Mutating an antibody against a GNAT acetyltransferase

Our target was a GNAT acetyltransferase domain-containing protein from Betaproteobacteria: MTMTTTTTTTTTTAATTPAAAAAAAIVVGLAGADDLAWANARYADIDFLPSKAADLIAIARVDGVAAGLGRVVAVADGEGELGGMYVLDGFKGLGLARRIIAFLRDNSGCHTLYCLPFAELAALYQSMGFAPVANDTAVPAAVAAKHRWCNSHYGKPVLLLRRGKPTHPHHSHHSHPPHLPQPG

Our starting binder was this antibody Fv: VH: EVKLVESGGGLVQPGGSRKLSCAASGFTFSDYHMAWVRQAPGKGPEWVAFIELFDNEAYYADTVTGRFTISRENAKNTLYLEMSSLRSEDTAMYYCARFLIIGITPYAMDYWGQGTSVTVSS VL: DVVMTQTPLSLPVSLGDQASISCRSSQSSGALDGRPFVHWYLQKPGQSPKLLIYKVSNRFSGVPDRFSGSGSGTDFTLKISRVEAEDLGVYFCSQSDEYRFTFGGGTKLEIK

Structure prediction before any mutation:
């Protein structure tokens, strides 16, 4: 697998003044074909649906050790669900979730992303540009069904959040004619 | 109470076609992954096809790929199996089954219907 | 391509005996920490299969505690501590791996 992200080095929170506490090397990149079995074993550990080869999967590695993953699953043309976020035990507290979300956001190619976090994670996702969905029927059926399912079967509230690609104007919902490409 | 009732079986000639139905009641059908499983006399069960609850993605055993199609109509609480190019090896009792909910992942099937018999014989 | 092999094919018992049924997979299931995805069913004559144990060792709702499952890697066992008449029938193991499912050929638990 070829990494598509520049290596980012993070100093651990335990390091303070002495020279030479080596910072852990954190790299987030796309999963290759050889990573799919590992990813699906991780998803089975937390009772998540397995991924298909077509899903966009990101793996965070700390000093070369696979430490976390997340994915974007297509839910409609140009629209994805960002989810499957899992940071392995022993690697929490390193900001890996933020790095994986940022990587997926920037590499998904989707004009719209949805996520279905537990409500206690709202601040994290909102800091990454996700916001509650307005009263709007544009949500893909699979996302709406999963949101309802999660709230029927989990003991914690699950939110439905949405992020569009950066364009400053709100989308127009008027039926015609097709909008010209907008700057930005 | 959970009920799954299969229908549409019977005798069919090799190369023929058949459509099975499974009527579900007593639970919220759209919340469950569903499967068809068949069992030839004196043999263990054989999984045939699986359909996801969210986006109706379907998966098939290698023995039936290209010949069978699983589908569901959530509004009618009904699961279907369309079978074509039937062979003598397809002779079995066909069960409709739902998956136990443990998170979203399909692991084990907690309720099975009574089955409908399909016999492929010339 | 996972094959589930059950032994024995037939297990004659007296009521009150302990019974032990083995299931071996041709490949390890998808679990890493020794958490295989093997499940157990009972099929009584003229009935469809009923779930007993899921994910190796978890009893399904309503299943008596005389049933227990164990195993790791490729080797799995169902034990019945004291066989009762209602336990007679054919036992099947199964493996789930992503969206694929395979079953063993069965073990018939019957009275001597």
């Amino acid at each position: 697998m070829t990494m598509t992200t520049t290596t980012t080095t993070t100093t651990t929170t335990a390091a303070t003044t002495p020279a030479a506490a080596a910072a852990a090397a954190i790299v987030v990149g796309l999963a290759g074909a050889d990573d799919l079995a590992w990813a699906n074993a991780r998803y089975a550990d937390i009772d998540f649906l397995p991924s298909k080869a077509a899903d966009l999967i990101a793996i965070a590695r700390v000093d070369g050790v696979a430490a976390g993953l997340g994915r974007v699953v297509a839910v409609a043309d140009g629209e994805g669900e960002l989810g499957g976020m899992y940071v392995l035990d022993g690697f929490k507290g390193l900001g890996l979730a933020r790095r994986i979300i940022a990587f997926l956001r920037d590499n998904s190619g989707c004009h719209t992303l949805y996520c279905l976090p537990f409500a206690e994670l709202a601040a994290l996702y909102q800091s990454m540009g996700f916001a509650p969905v307005a009263n709007d029927t544009a949500v893909p059926a699979a996302v709406a069904a999963k949101h309802r399912w999660c709230n029927s079967h989990y003991g914690k509230p699950v939110l439905l959040l949405r992020r569009g690609k950066p364009t400053h104007p709100h989308h127009s919902h008027h039926s015609h004619p097709p909008h010209l490409p907008q700057p930005g | 109470e959970v009920k799954l009732v299969e229908s549409g079986g019977g005798l069919v000639q090799p190369g023929g076609s058949r459509k099975l139905s499974c009527a579900a009641s007593g639970f919220t059908f759209s919340d469950y992954h569903m499967a068809w499983v068949r069992q030839a006399p004196g043999k263990g069960p054989e999984w045939v096809a699986f359909i996801e609850l969210f986006d109706n993605e379907a998966y098939y055993a290698d023995t039936v790929t290209g010949r069978f199609t699983i589908s569901r109509e959530n509004a009618k609480n009904t699961l279907y199996l369309e079978m074509s190019s039937l062979r003598s090896e397809d002779t079995a009792m066909y069960y409709c089954a739902r998956f136990l909910i443990i998170g979203i992942t399909p692991y084990a099937m907690d309720y099975w219907g009574q089955g409908t018999s399909v016999t492929v014989s010339s | 391509d996972v094959v589930m092999t059950q032994t024995p094919l037939s297990l004659p018992v007296s009521l009150g005996d302990q019974a032990s049924i083995s299931c071996r997979s041709s490949q390890s299931s998808g679990a890493l920490d020794g958490r295989p995805f093997v499940h157990w069913y009972l099929q009584k004559p003229g009935q469809s299969p009923k779930l007993l144990i899921y994910k190796v060792s978890n009893r399904f709702s309503g299943v008596p505690d005389r049933f227990s499952g164990s195993g790791s890697g490729t080797d799995f066992t169902l034990k019945i501590s004291r066989v009762e008449a209602e336990d007679l029938g054919v036992y099947f193991c199964s493996q789930s791996d992503e969206y694929r499912f395979t079953f063993g050929g069965g073990t018939k638990l019957e009275i001597k």

Nothing was measured: we judged binding from computed structures of the complex and assessments of their interfaces. Numbering runs sequentially along each chain. Antibody residues are called heavy or light, and all others are the target's.

The site comprised helical surfaces around A44 and W149, and a loop bearing D47, F48, L49 and P50. Heavy D31, L53, F54, I101 and I104 gathered around W149, while heavy T105 and Y107 and light Y99 held the loop. Light K55 paired with D47, and heavy E57 with K52. Each variant was built on the working design, the best so far, and compared with it.

1. With light R35→D, predicted binding diminished. Neither side chain of this CDR-L1 position held on to the target, so contacts did not explain the loss. Possibly the new negative charge sat poorly near the acidic D45.

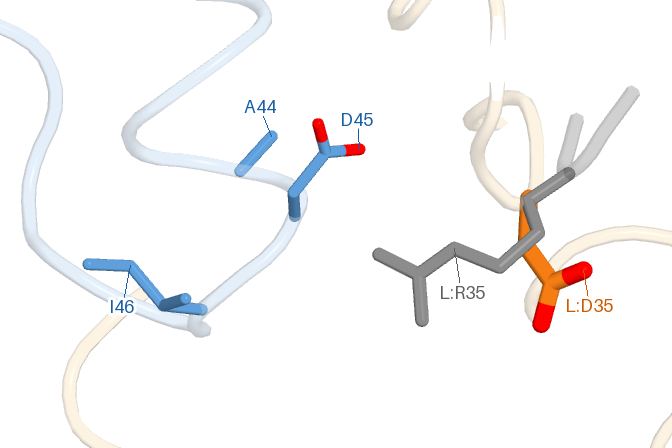
Light R35→D near A44, D45 and I46, with the old side chain gray, the new one orange and target residues blue, as in all close-ups. Each close-up shows one of several predicted models, with close polar atoms joined by dashes; the text goes by what most predictions agree on, which may be fewer bonds.

2. Given heavy D31→F and Y59→Q, the antibody was expected to bind worse. Heavy D31, in CDR-H1, had formed a salt bridge with R148 and leaned against W149 and H153. Heavy Y59, in CDR-H2, had only grazed K52. Phenylalanine cannot keep a salt bridge, but the variant had no reliable placement and we could not separate the mutations.

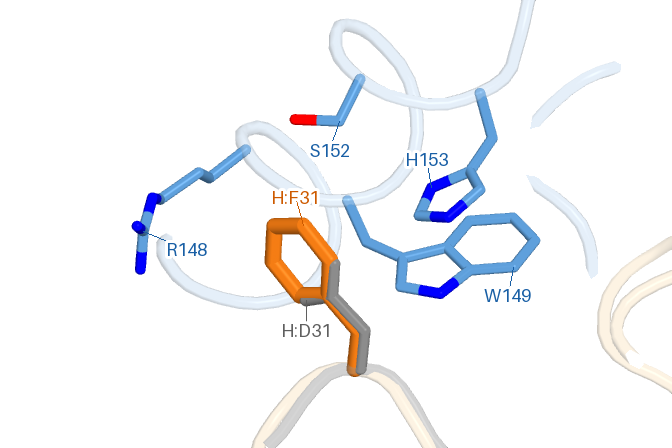
Heavy D31→F beside R148, W149, S152 and H153.

3. Heavy Y59→D with light Y99→K was classed as reducing predicted affinity. Light Y99, in CDR-L3, had covered L49 and P50 and hydrogen-bonded to the P50 backbone. Lysine lacks that flat ring and might be repelled by K52, although the heavy mutation could also have contributed. The new binding arrangement was uncertain.

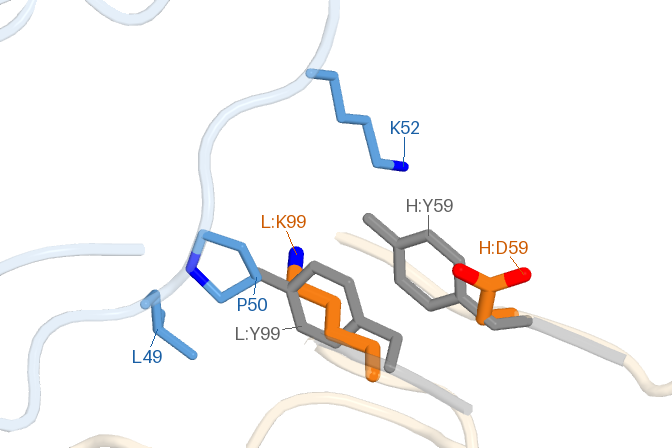
Light Y99→K and heavy Y59→D near L49, P50 and K52.

4. Carrying heavy F99→V, the antibody was predicted to bind far worse, and could not be placed dependably. This phenylalanine had made no lasting target contact. It sat at the base of CDR-H3, so its bulk may have supported the loop from within.

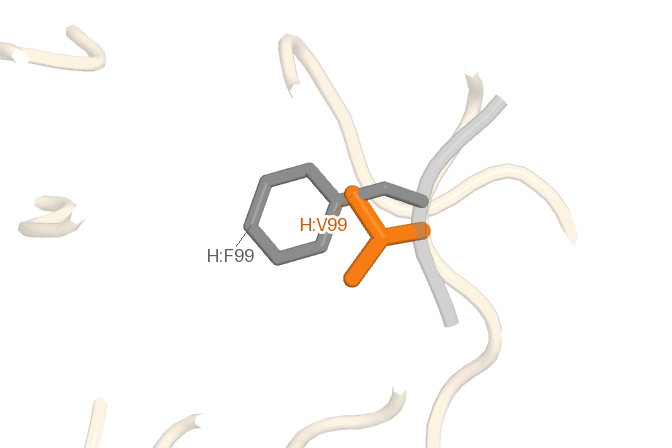
Heavy F99→V, with no target residue close enough to draw.

5. When heavy T105→G was introduced, modelled binding improved, and this became the working design. The CDR-H3 threonine had hydrogen-bonded to the backbone of D47, F48 and L49. Glycine instead bonded to D47 backbone to backbone, and the antibody shifted. Heavy I102 now met D47, heavy I104 reached K146, and heavy Y107 rested on A44. Heavy Y107 lost its hydrogen bond to D47, and light Y99 let go of L49. Removing the side chain probably let the loop settle more favorably.

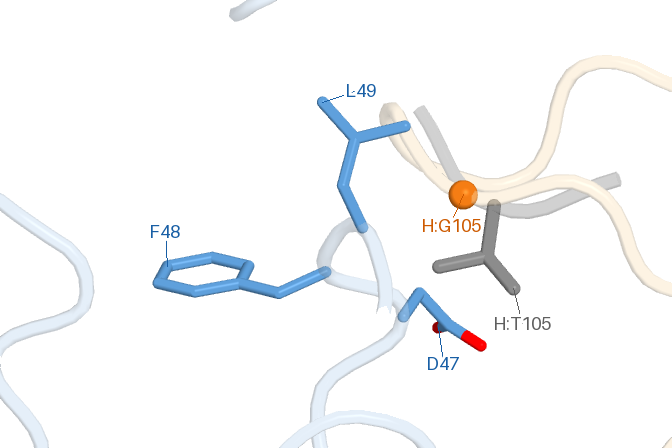
Heavy T105→G beside D47, F48 and L49.

6. For heavy Y59→D alone, predicted binding moved downward. The tyrosine had by now been lying against K52 and hydrogen-bonding to it, and aspartate substituted a salt bridge. Heavy D55 gained contact with A142, while light Y99 touched L49 and K52 but lost its bond to P50. An exposed charge pair was perhaps worth less than a ring against the lysine's hydrocarbon stem.

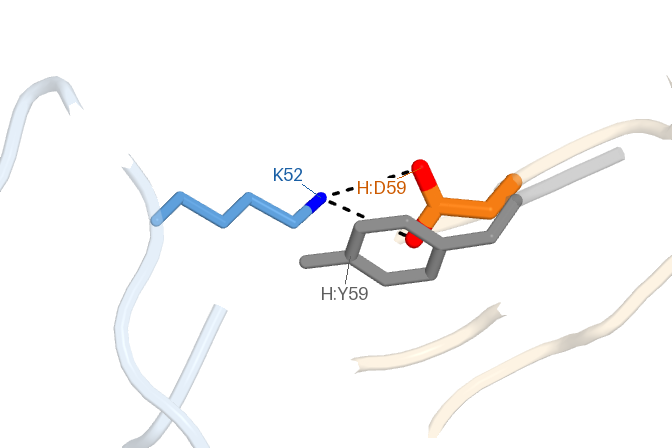
Heavy Y59→D beside K52.

7. With heavy D31→Y, I104→V and G105→K, predicted binding fell sharply, leaving no trustworthy arrangement. Heavy D31 had hydrogen-bonded to W149 and H153. Heavy I104 had nestled among F48, L49, K146 and W149, bonding like heavy G105 to the D47 backbone. Valine offered less filling and lysine may have crowded that close approach, but no mutation could be blamed individually.

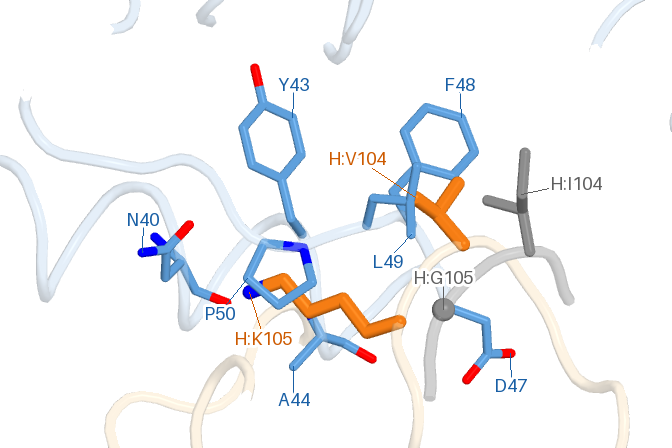
Heavy I104→V and G105→K overlaid on the working design's pose, near N40, A44, D47, F48 and L49.

8. Given light L32→S, the antibody was expected to bind about the same, and we retained leucine. It had merely brushed W38, and serine made no persistent contact. This edge of CDR-L1 apparently contributed little.

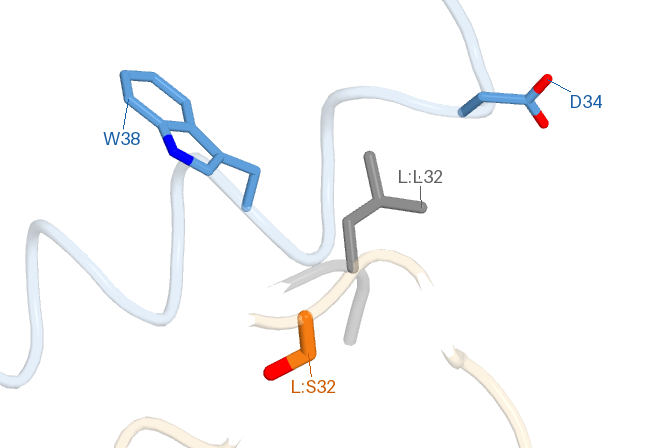
Light L32→S near D34 and W38.

9. Heavy Y59→A came out as strongly affinity-reducing in the prediction, with no convincing placement. Alanine offered neither the ring nor the hydroxyl available to K52. Together with the aspartate result, this suggested that tyrosine's combination of surface and hydrogen bonding mattered here.

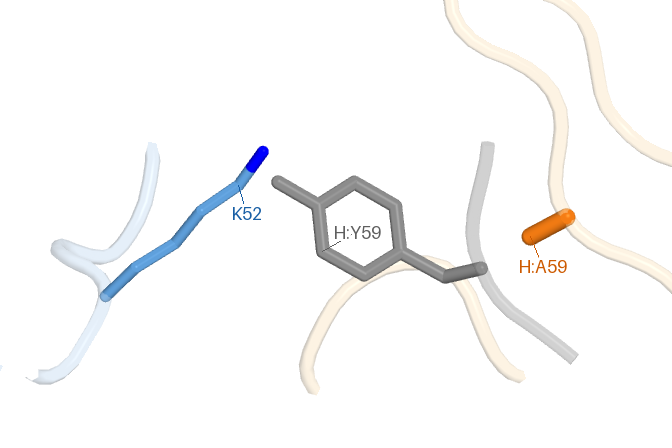
Heavy Y59→A beside K52.

10. Carrying heavy E52→I, heavy L53→R and light Y99→A, the antibody was modelled as binding much worse. Heavy E52 had scarcely reached L49, but heavy L53 had rested against W149 and light Y99 against P50. Giving up nonpolar contact on both sides of the site was a plausible cause, though the new contacts could not be established.

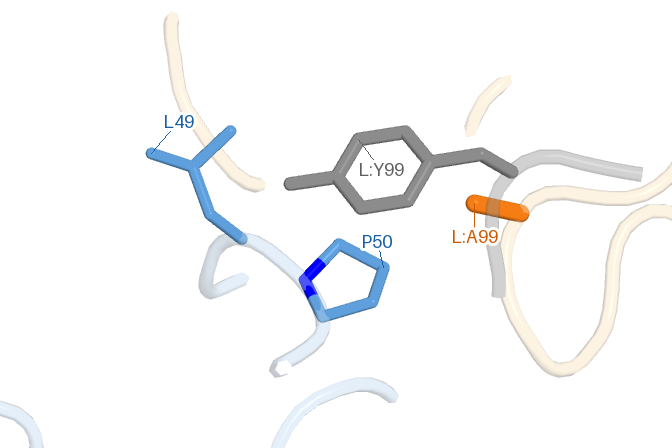
Light Y99→A overlaid on the working design's pose, near L49 and P50.

11. Once heavy F54→K and light Y99→R were introduced, predicted binding weakened greatly and the arrangement became doubtful. Heavy F54 had fitted among L49, A145, K146 and W149. Both mutations replaced aromatic rings with positive charges near target lysines, and either could have been responsible.

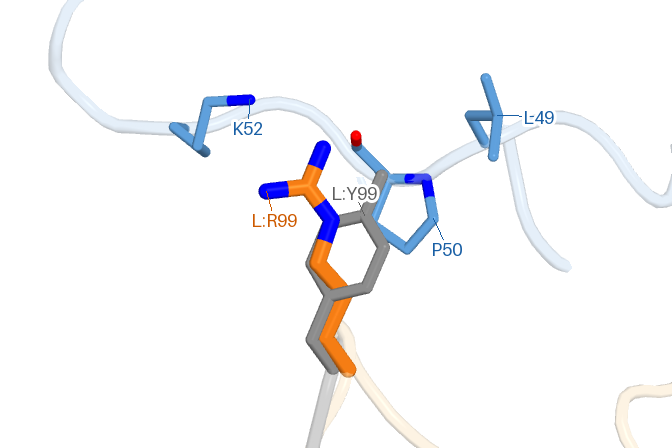
Light Y99→R overlaid on the working design's pose, near L49, P50 and K52.

12. For heavy I102→K with light K55→L and E98→F, the predicted direction was steeply downward. Heavy I102 had touched D47. Light K55, in CDR-L2, had paired with D47 and bonded to the A44 backbone, and light E98 had hydrogen-bonded to N40. Leucine and phenylalanine could not supply those polar links, and the new lysine evidently did not compensate. No credible placement emerged.

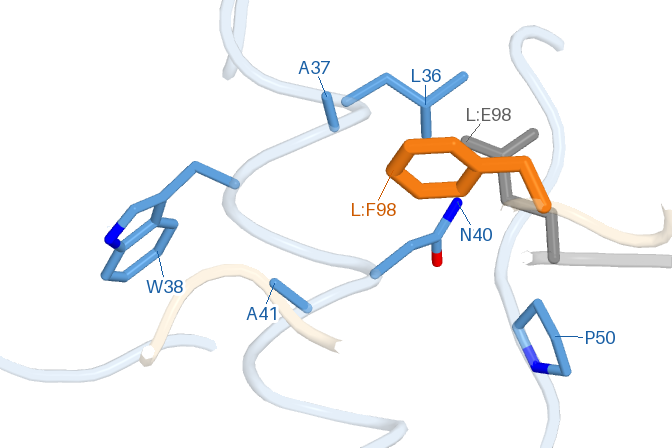
Light E98→F overlaid on the working design's pose, near A37, N40, A41 and P50.

13. With heavy P106→V, heavy Y107→S and light R35→Y, predicted binding was enhanced, and we carried all three forward. Valine, like proline, only skimmed the target loop. Serine surrendered the tyrosine's contacts with A44, D47 and F48. However, light Y35 lay across N40, A41 and A44, where arginine had found no hold. The antibody shifted, and the heavy I104 backbone bonded to Y154. Small alanines leave a helix face open to a ring, which may have helped, but the gain belonged to the combination.

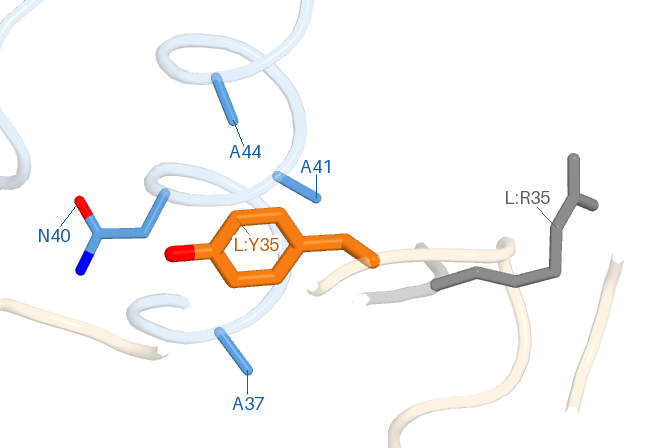
Light R35→Y beside A37, N40, A41 and A44.

14. Given heavy H33→V and I102→N, the antibody was expected to bind far worse, and its position was unresolved. Heavy H33 had only glanced off L49, and heavy I102 had leaned on D47. These modest contacts hardly explained so large a loss; the CDR shapes may have been disturbed.

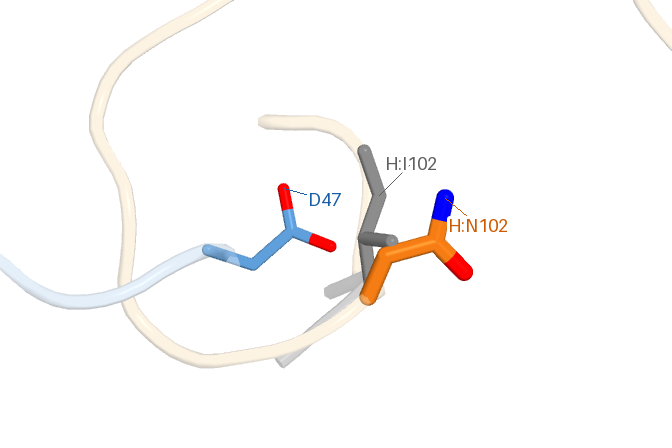
Heavy I102→N beside D47.

15. Heavy I102→E with I104→M was classed as enhancing predicted affinity, and became the working design. The antibody shifted again. Methionine kept the D47 backbone bond and the contacts with F48, K146 and W149, while losing those with L49 and Y154. Glutamate put a like charge near D47, normally a liability. The contacts therefore did not explain the gain, although flexible methionine may have fitted its hollow better.

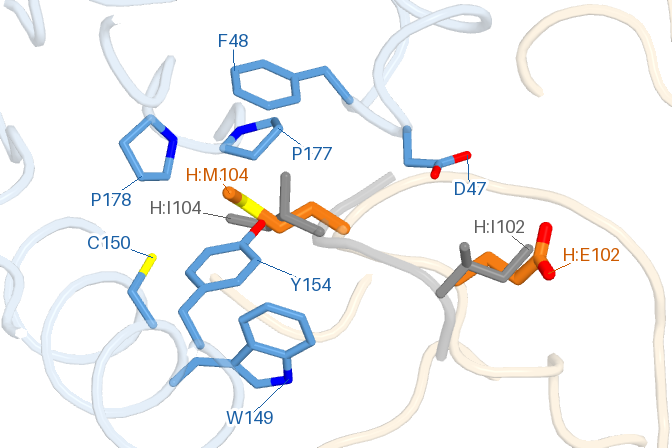
Heavy I104→M and I102→E near D47, F48, W149, C150 and Y154.

That variant was the best overall, with a confidently modelled interface and predicted binding far better than the start. It carried heavy I102→E, I104→M, T105→G, P106→V and Y107→S, plus light R35→Y: VH: EVKLVESGGGLVQPGGSRKLSCAASGFTFSDYHMAWVRQAPGKGPEWVAFIELFDNEAYYADTVTGRFTISRENAKNTLYLEMSSLRSEDTAMYYCARFLIEGMGVSAMDYWGQGTSVTVSS VL: DVVMTQTPLSLPVSLGDQASISCRSSQSSGALDGYPFVHWYLQKPGQSPKLLIYKVSNRFSGVPDRFSGSGSGTDFTLKISRVEAEDLGVYFCSQSDEYRFTFGGGTKLEIK

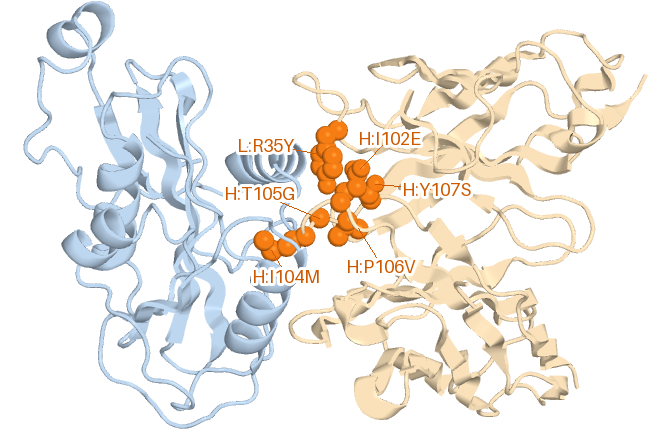
The final complex, with the target pale blue, the antibody pale orange and side chains differing from the start as orange spheres.

So what did this target want? The predictions favored nonpolar cover around W149, supplied by heavy L53, F54, I101 and M104, with heavy D31 hydrogen-bonding at the rim. They favored a close backbone approach to D47, allowed by glycine at heavy 105. They also favored tyrosines at heavy 59 against K52, light 99 against P50 and, as part of a combination, light 35 against A41 and A44. The best design kept polar partners too: light K55 for D47, light E98 for N40 and heavy E57 for K52.

The predictions argued against shrinking heavy F99 or Y59, and against aspartate at heavy 59 or light 35. Less certainly, since these came in groups, they discouraged replacing the interface rings with positive charges or putting lysine at heavy 105.